# Substitutions in a minibinder against an ArsR family regulator

The target is a bacterial transcriptional regulator of the ArsR family.

Target sequence: MSRPSATVAKRDPVPVFAALGDTNRLMLVLTLRDGQSRSISRLTSDFRMSRQAITKHLHVLEQAGIVRSRRVGRENHFSYVPEPIEDVRSYLDRVCEEWDDALSRLKSFVED

Starting binder sequence: SKNYAKKDLKKNERMGAVLKKTRAYLEDIENGDDEIDEDVDAAYFAAAIEYAQSEDFDDVMALFAQ

Predicted complex (target, then binder):
């Protein structure tokens, strides 16, 4: 709730982490990150999952902004959107740097 | 006090290591690296969720912001 703006992500990282916190969704992202759009039918044939399960996972990824749907003919195609993962990675760059600095000060304090 | 700081040090070092590995994995996704570690599981992202929802980081940073 009270995260200061200096370390606040450009984007709320929680939905992105939650979307990636499922093995099947992570594998879908790894498949789609090449930038080629893919139909649900193609994704279903590449994964050992029902069409219903693939659609549900893609919906979660879409709500987090990680993929985008577009209708091509009679079927929705999905493509990777790089900005959410890029934004969260940039947030973690800053967090890790600040965390390392804080740990260094804490370690020096304890060892004195 | 030093006693509180010492008890928290190991926990915070472990959290830092998890955050660094999570950050590195996201960078690999972003760069399209051939050697993406597909064995990194959802647990690393769960740790990042706990961190993002936690106020402990802000409290620690406030102590050392001066």
């Amino acid at each position: 709730m009270s995260r200061p703006s200096a370390t606040v992500a450009k984007r709320d990282p929680v939905p992105v982490f939650a979307a990636l916190g499922d093995t099947n969704r992570l594998m879908l992202v790894l498949t789609l990150r090449d930038g080629q759009s893919r139909s649900i039918s193609r994704l279903t044939s590449d994964f050992r999952m029902s069409r219903q399960a693939i659609t549900k996972h893609l919906h979660v990824l879409e709500q987090a902004g990680i993929v985008r749907s577009r209708r091509v003919g009679r079927e929705n195609h999905f493509s990777y959107v790089p900005e959410p993962i890029e934004d969260v990675r940039s947030y973690l760059d800053r967090v890790c740097e600040e965390w390392d600095d804080a740990l260094s000060r804490l370690k020096s304090f304890v060892e004195d | 006090s030093k006693n509180y700081a010492k008890k928290d040090l190991k926990k915070n070092e472990r959290m830092g290591a998890v955050l660094k590995k999570t950050r590195a994995y996201l960078e690999d996704i972003e760069n399209g690296d051939d050697e993406i570690d597909e064995d990194v599981d959802a647990a690393y992202f769960a740790a990042a969720i706990e961190y993002a929802q936690s106020e402990d980081f802000d409290d620690v940073m406030a102590l050392f912001a001066q």

All structures and binding outcomes described here come from computation, not from measurement.

## 1. R23P

Arg23, in the binder's first helix, lies against target Arg89, Leu92 and Asp93 and forms a salt bridge with Asp93. What does proline do in its place?

The variant is predicted to bind far more weakly, and it cannot be placed reliably on the target. Proline has no charge to pair with Asp93 and probably also distorts the helix. The starting design remains the parent, the best design so far, on which each variant is built.

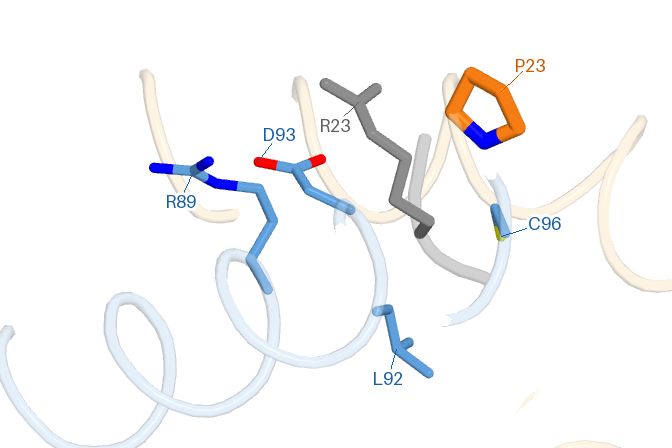
R23P laid onto the parent's pose near target Arg89, Leu92 and Asp93, with the old side chain gray, the new one orange and target residues blue. In every panel, a dashed line is a polar contact in that particular model; a bond that most other predictions lack is treated as absent in the text.

## 2. I29Y

Binder Ile29, further along helix 1, touches target Ile85. How does tyrosine fare there?

The result is a large predicted loss. No dependable model of the complex emerges, so the cause is uncertain, but the aromatic ring may be too bulky for this site.

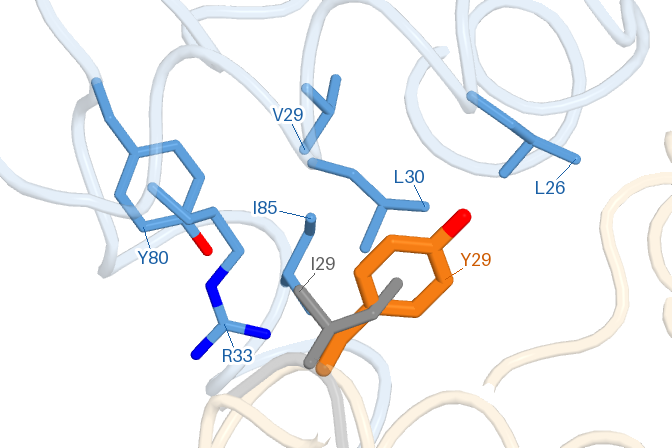
I29Y near target Leu30, Arg33, Tyr80 and Ile85.

## 3. L9F, E27N and I29V

In helix 1, binder Leu9 contacts target Leu106 and Lys107, Glu27 contacts target Arg89, and Ile29 contacts target Ile85. What follows from changing all three?

The modelled interface deteriorates sharply. Phe9 adds target Leu103, Asn27 only grazes Arg89, and Val29 trades Ile85 for a backbone hydrogen bond to target Arg33. Binder Arg23 also loses its salt bridge. Helix 1 may be seated less well, though no single substitution can be blamed.

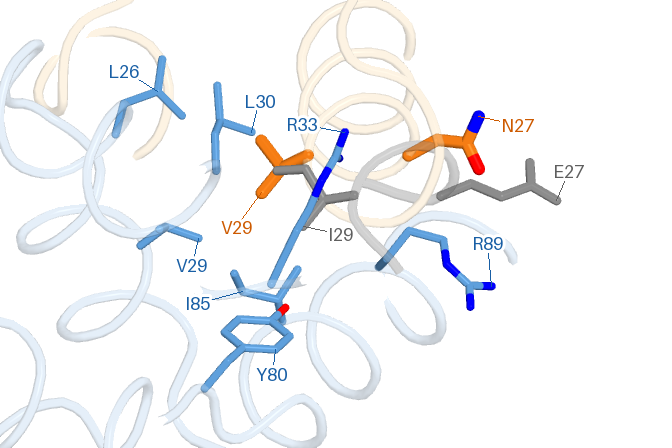
I29V and E27N near target Arg33, Ile85 and Arg89.

## 4. S54Q

Ser54, in a binder loop, makes a backbone hydrogen bond to target Arg3. Does glutamine make a difference?

Predicted binding is essentially unchanged, and the parent stays. Gln54 has no lasting contact with the target, which suggests that the hydrogen bond contributes little.

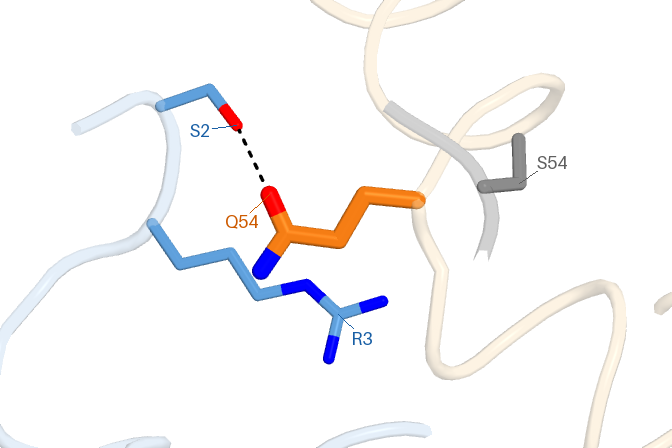
S54Q near target Ser2 and Arg3.

## 5. I49A and F64A

Binder Ile49, in helix 2, rests on target Phe17 and Ala18. Phe64, in helix 3, touches target Arg105 and Leu106 and makes a backbone hydrogen bond to Arg105. What if both become alanine?

The pair is computed to be favorable, and this variant becomes the parent. Ala49 keeps both partners, Ala64 meets target Glu98 instead, and binder Ala52 now reaches Phe17. Smaller side chains may let the helices settle closer, but the two effects are not separated.

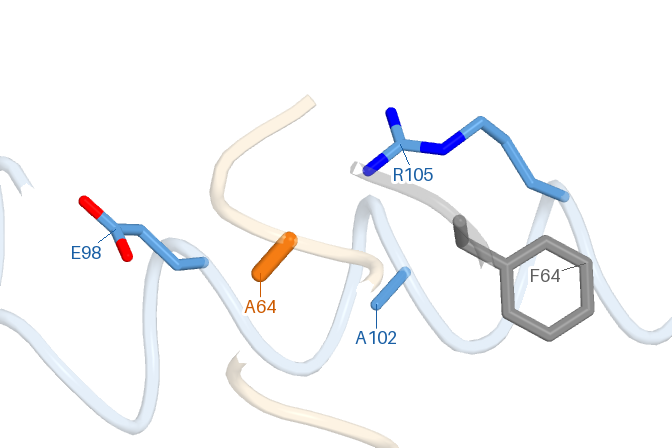
F64A near target Glu98, Ala102 and Arg105, with the old binder laid onto the new pose.

## 6. T22L, V40F and Q53I

Binder Thr22, in helix 1, touches target Leu92. In helix 2, Val40 brushes target Leu26 and Gln53 contacts target Val14. How do three more hydrophobic residues compare?

The predicted effect is negative. Leu22 moves from Leu92 to target Phe17, Phe40 finds no stable partner, and Ile53 stays on Val14. Binder Ala52 loses Phe17 and binder Phe45 loses target Leu26, so the added bulk may displace existing packing.

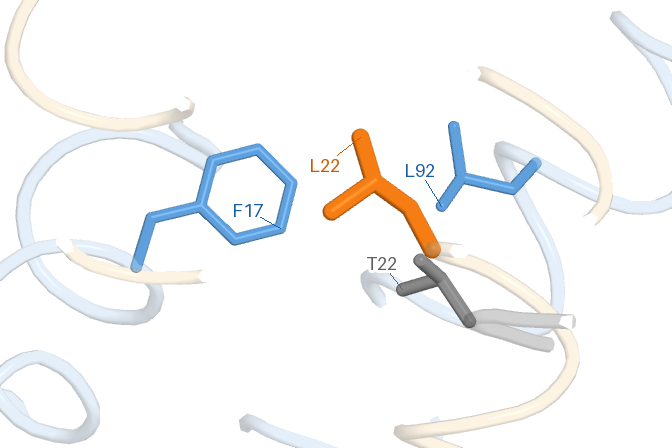
T22L near target Phe17 and Leu92.

## 7. L63R

Binder Leu63, in helix 3, sits against target Ala102 and makes a backbone hydrogen bond to target Arg105. What does a positive charge do here?

The prediction hardly moves, and the substitution is not kept. Arg63 holds no consistent contact, while binder Ile29 gains target Leu30. The contacts of Leu63 appear dispensable.

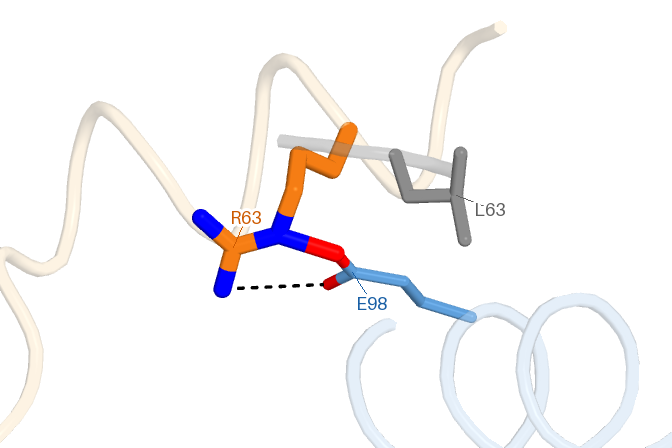
L63R near target Glu98, with the old binder laid onto the new pose.

## 8. A49M and F57W

Binder Ala49 contacts target Phe17 and Ala18, while Phe57 in helix 3 only skims target Tyr91 and Val95. What comes of enlarging both?

There is no clear predicted gain or loss, so the parent stands. Met49 keeps the same partners, and Trp57 packs against target Tyr91, Val95 and Trp99. Binder Arg23 loses target Cys96. The contacts do not explain why the broader packing brings no benefit.

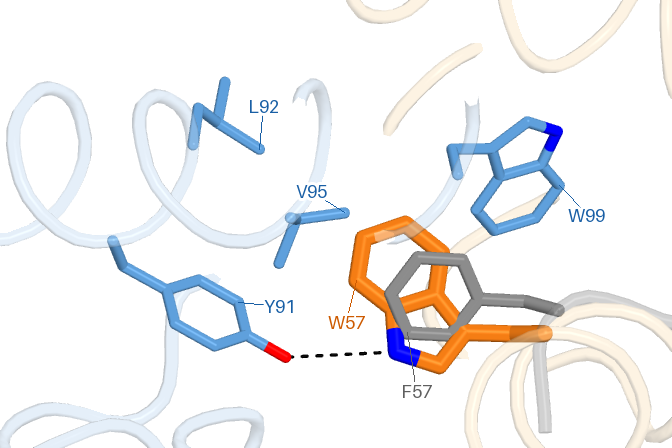
F57W near target Tyr91, Val95 and Trp99.

## 9. E30Y, G32W and A48I

Binder Glu30, in helix 1, touches target Glu86 and forms a salt bridge with target Arg89. Loop residue Gly32 grazes target Arg33, and Ala48 in helix 2 contacts target Phe17. How do bulkier residues fare?

The variant is predicted to bind about as tightly as the parent and is set aside. Tyr30 keeps both neighbors without the salt bridge, which binder Glu27 takes over. Trp32 lies against Arg33, but Ile48 and binder Ala52 are both off Phe17. Gains and losses may cancel.

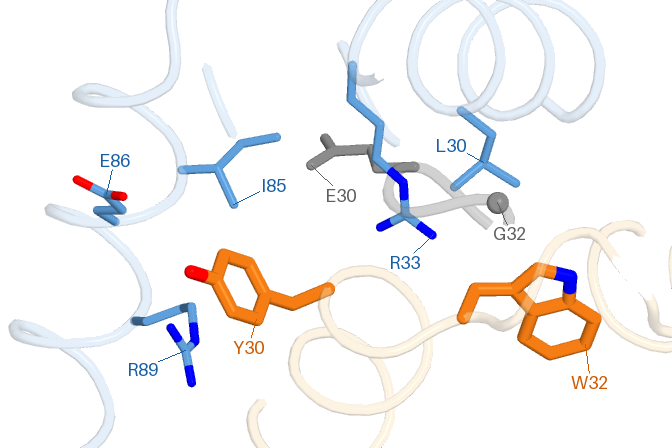
E30Y and G32W near target Arg33, Glu86 and Arg89, with the old binder laid onto the new pose.

## 10. E27D

Binder Glu27 lies against target Arg89, close to the like charge of target Asp93. What happens when it is shortened by one carbon?

The variant is predicted to bind more weakly. Asp27 forms a salt bridge with Arg89, but neighboring contacts rearrange, and binder Leu26 loses target Ile85. The cause is unclear from the contacts, although aspartate's poorer helix-forming tendency may outweigh the new charge pair.

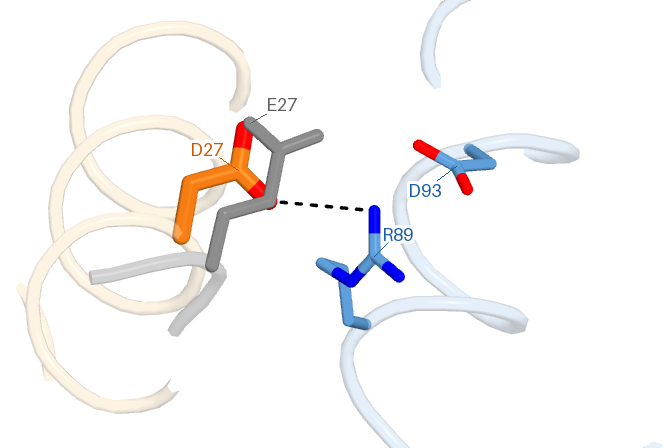
E27D near target Arg89 and Asp93.

## 11. L26V, E30N and A49I

Binder Leu26, in helix 1, nestles against target Ile85, Val88 and Arg89. Binder Glu30 pairs with Arg89, and Ala49 touches target Phe17 and Ala18. What is the combined effect of replacing them?

The combination is computed to be unfavorable. Val26 exchanges Ile85 for target Leu92, Asn30 makes only glancing contacts, and Ile49 keeps its partners. Binder Thr22, Ala52 and Gln53 each lose a contact. Valine and asparagine may suit the helix poorly, or the restored isoleucine may crowd its neighbors.

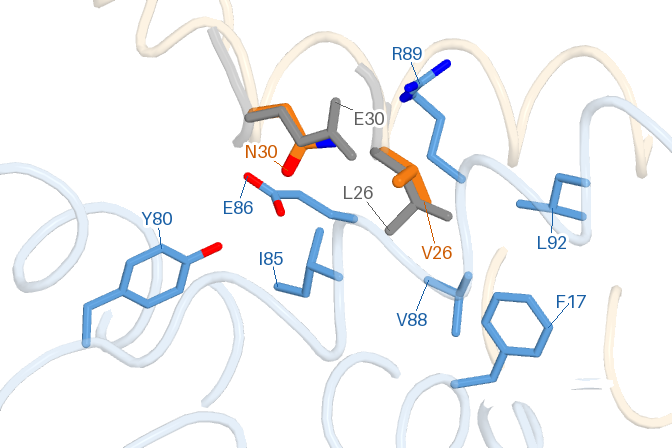
L26V and E30N near target Ile85, Val88, Arg89 and Leu92.

## 12. M15L

Binder Met15, in helix 1, leans on target Trp99. How does leucine compare?

The predicted effect is neutral, and methionine stays. Leu15 does not hold on to Trp99, but new contacts elsewhere, including a hydrogen bond from binder Asp39 to target Thr23, may compensate.

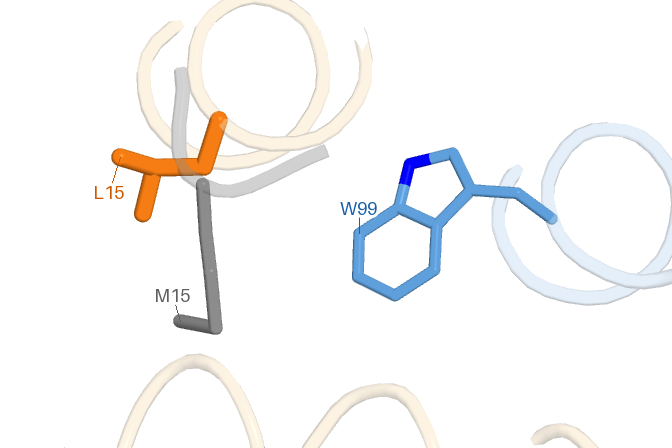
M15L near target Trp99.

## 13. E27D and F45T

Binder Glu27 touches target Arg89, and Phe45 in helix 2 covers target Leu20 and Leu26. What happens with aspartate and threonine in their places?

A large predicted loss follows. Asp27 again pairs with Arg89, while Thr45 leaves both leucines and touches target Phe17. Because E27D alone costs less on the same parent, F45T probably adds the further damage, perhaps by uncovering a hydrophobic patch.

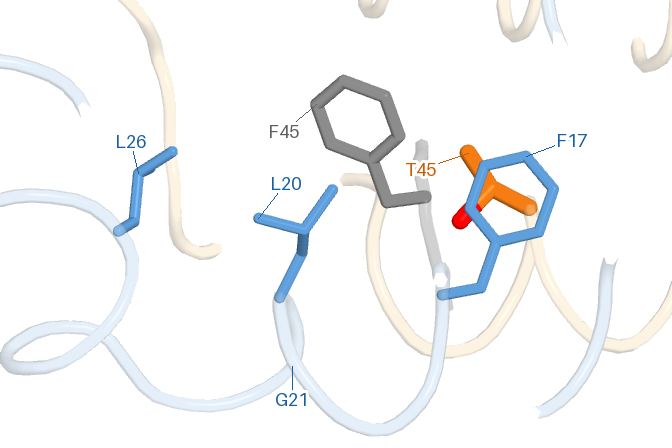
F45T near target Phe17, Leu20 and Leu26.

## 14. I36M

Ile36, in a binder loop, contacts target Leu30. Does a more flexible methionine matter?

Computed binding stays level, and the parent is retained. Met36 makes no persistent contact, so this loop position seems to contribute little.

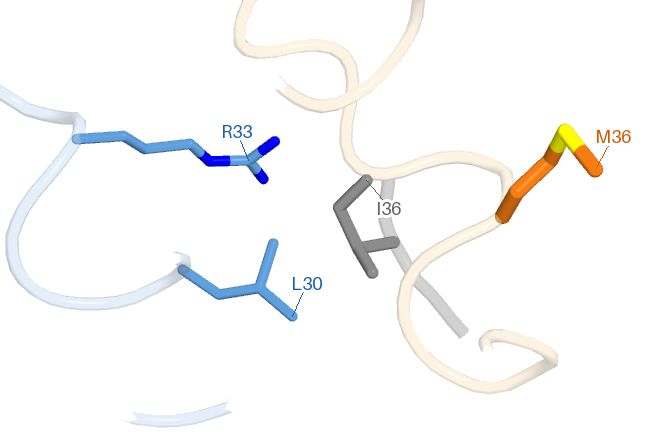
I36M near target Leu30 and Arg33.

## 15. E30L

Binder Glu30 touches target Glu86 and forms a salt bridge with target Arg89. What does uncharged leucine do?

The modelled interface neither improves nor deteriorates, leaving the parent in place. Leu30 packs against target Ile85, Glu86 and Arg89, and this nonpolar contact plausibly makes up for the salt bridge.

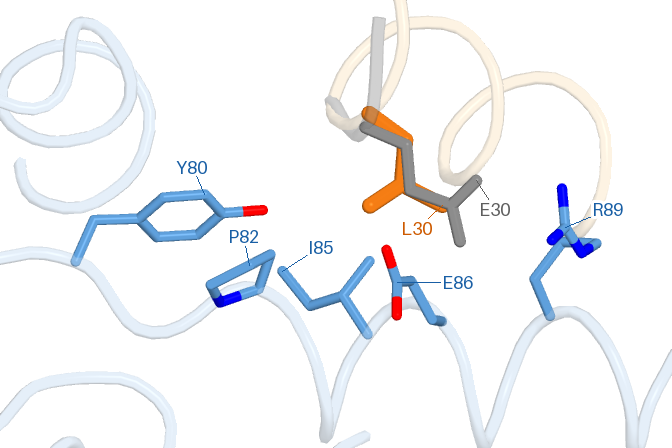
E30L near target Ile85, Glu86 and Arg89.

## 16. E30L and L63F

Binder Glu30 pairs with target Arg89, and Leu63 contacts target Ala102 and Arg105. What if they become leucine and phenylalanine?

Predicted binding is much the same, and neither substitution is adopted here. Leu30 packs as it does alone, while Phe63 has no regular partner. As with L63R, position 63 appears tolerant.

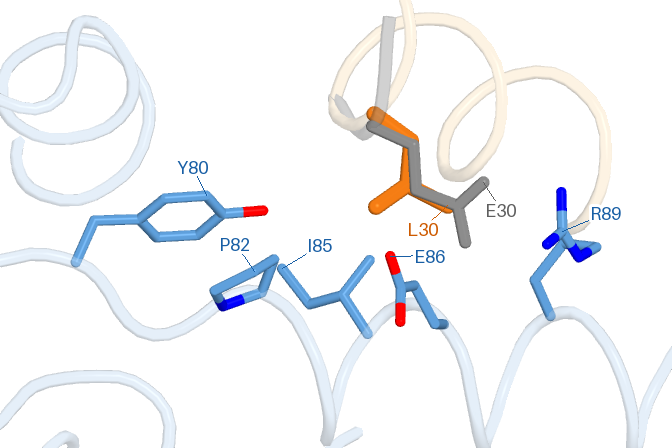
E30L near target Tyr80, Ile85, Glu86 and Arg89.

## 17. A52V

Binder Ala52, in helix 2, touches target Phe17. How does the slightly larger valine fare?

The variant is predicted to bind more tightly and becomes the parent. Val52 still contacts Phe17. Binder Glu38 gains target Leu26 and Leu30, and Asp39 hydrogen-bonds to target Thr23, although binder Leu26 and Ile29 lose target Ile85. Valine may fill the space beside the ring more fully and adjust how helix 2 sits.

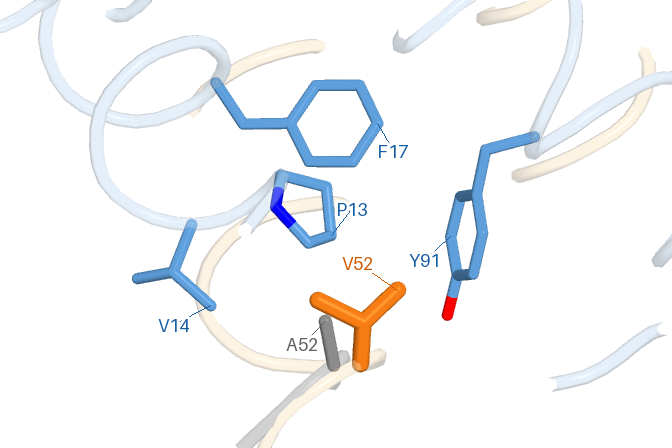
A52V near target Val14, Phe17 and Tyr91.

## 18. A5S, N12L and E30L

Binder Ala5, in the opening loop, brushes target Val110. Asn12, in helix 1, makes a backbone hydrogen bond to target Trp99. Glu30 touches target Ile85 and pairs with target Arg89, near the like charge of Glu86. What do these three substitutions do together?

The modelled interface improves, and all three are kept. Ser5 remains peripheral. Leu12 retains the hydrogen bond and adds packing against target Trp99 and Leu103, while Leu30 keeps its neighbors without the charge. Binder Arg23 regains its salt bridge with target Asp93. Since E30L alone is neutral on the previous parent, Leu12 is a plausible contributor, but no variant isolates it.

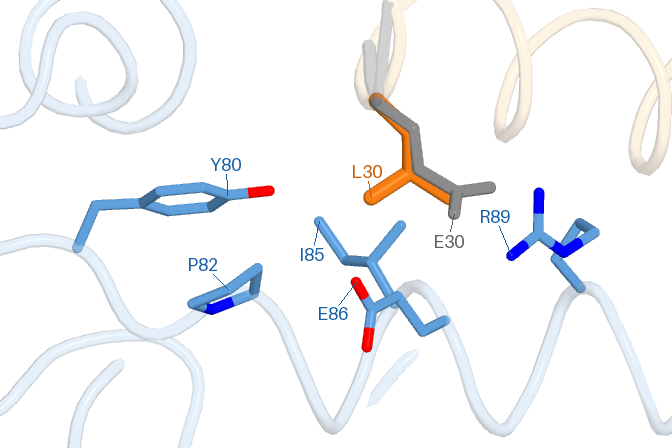
E30L near target Pro82, Ile85, Glu86 and Arg89.

## The best design and what the predictions favor

Variant 18 is the best overall. It carries A5S, N12L, E30L, I49A, A52V and F64A, and is predicted to bind far more tightly than the starting design.

Final binder sequence: SKNYSKKDLKKLERMGAVLKKTRAYLEDILNGDDEIDEDVDAAYFAAAAEYVQSEDFDDVMALAAQ

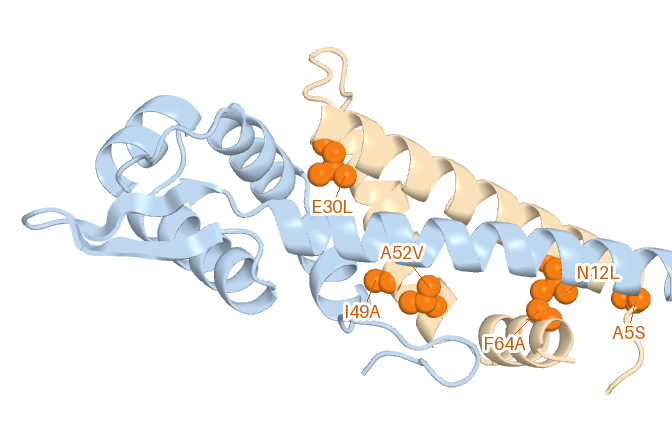
The whole final complex, with the target pale blue, the binder pale orange and side chains that differ from the start as orange spheres.

The predictions favor a largely hydrophobic binder face supported by salt bridges. In helix 1, Leu9, Leu12 and Leu19 cover the target from Trp99 to Val110, while Leu26 and Leu30 meet target Ile85 and Arg89. Binder Glu13, Lys20, Arg23 and Glu27 pair with target Lys107, Asp100, Asp93 and Arg89, respectively.

In helix 2, the predictions favor a large hydrophobic residue at position 45, over target Leu20 and Leu26. Around target Phe17, the best design uses compact side chains: alanine at 48 and 49, and valine at 52. Binder positions 15, 36, 54 and 63 tolerate the substitutions tried.

The predictions argue against proline at binder position 23, tyrosine at 29, aspartate at 27 and a small polar residue at 45. Neither added bulk nor a new salt bridge guarantees a predicted gain, and side chains that fit closely while preserving the helices appear to suit this target best.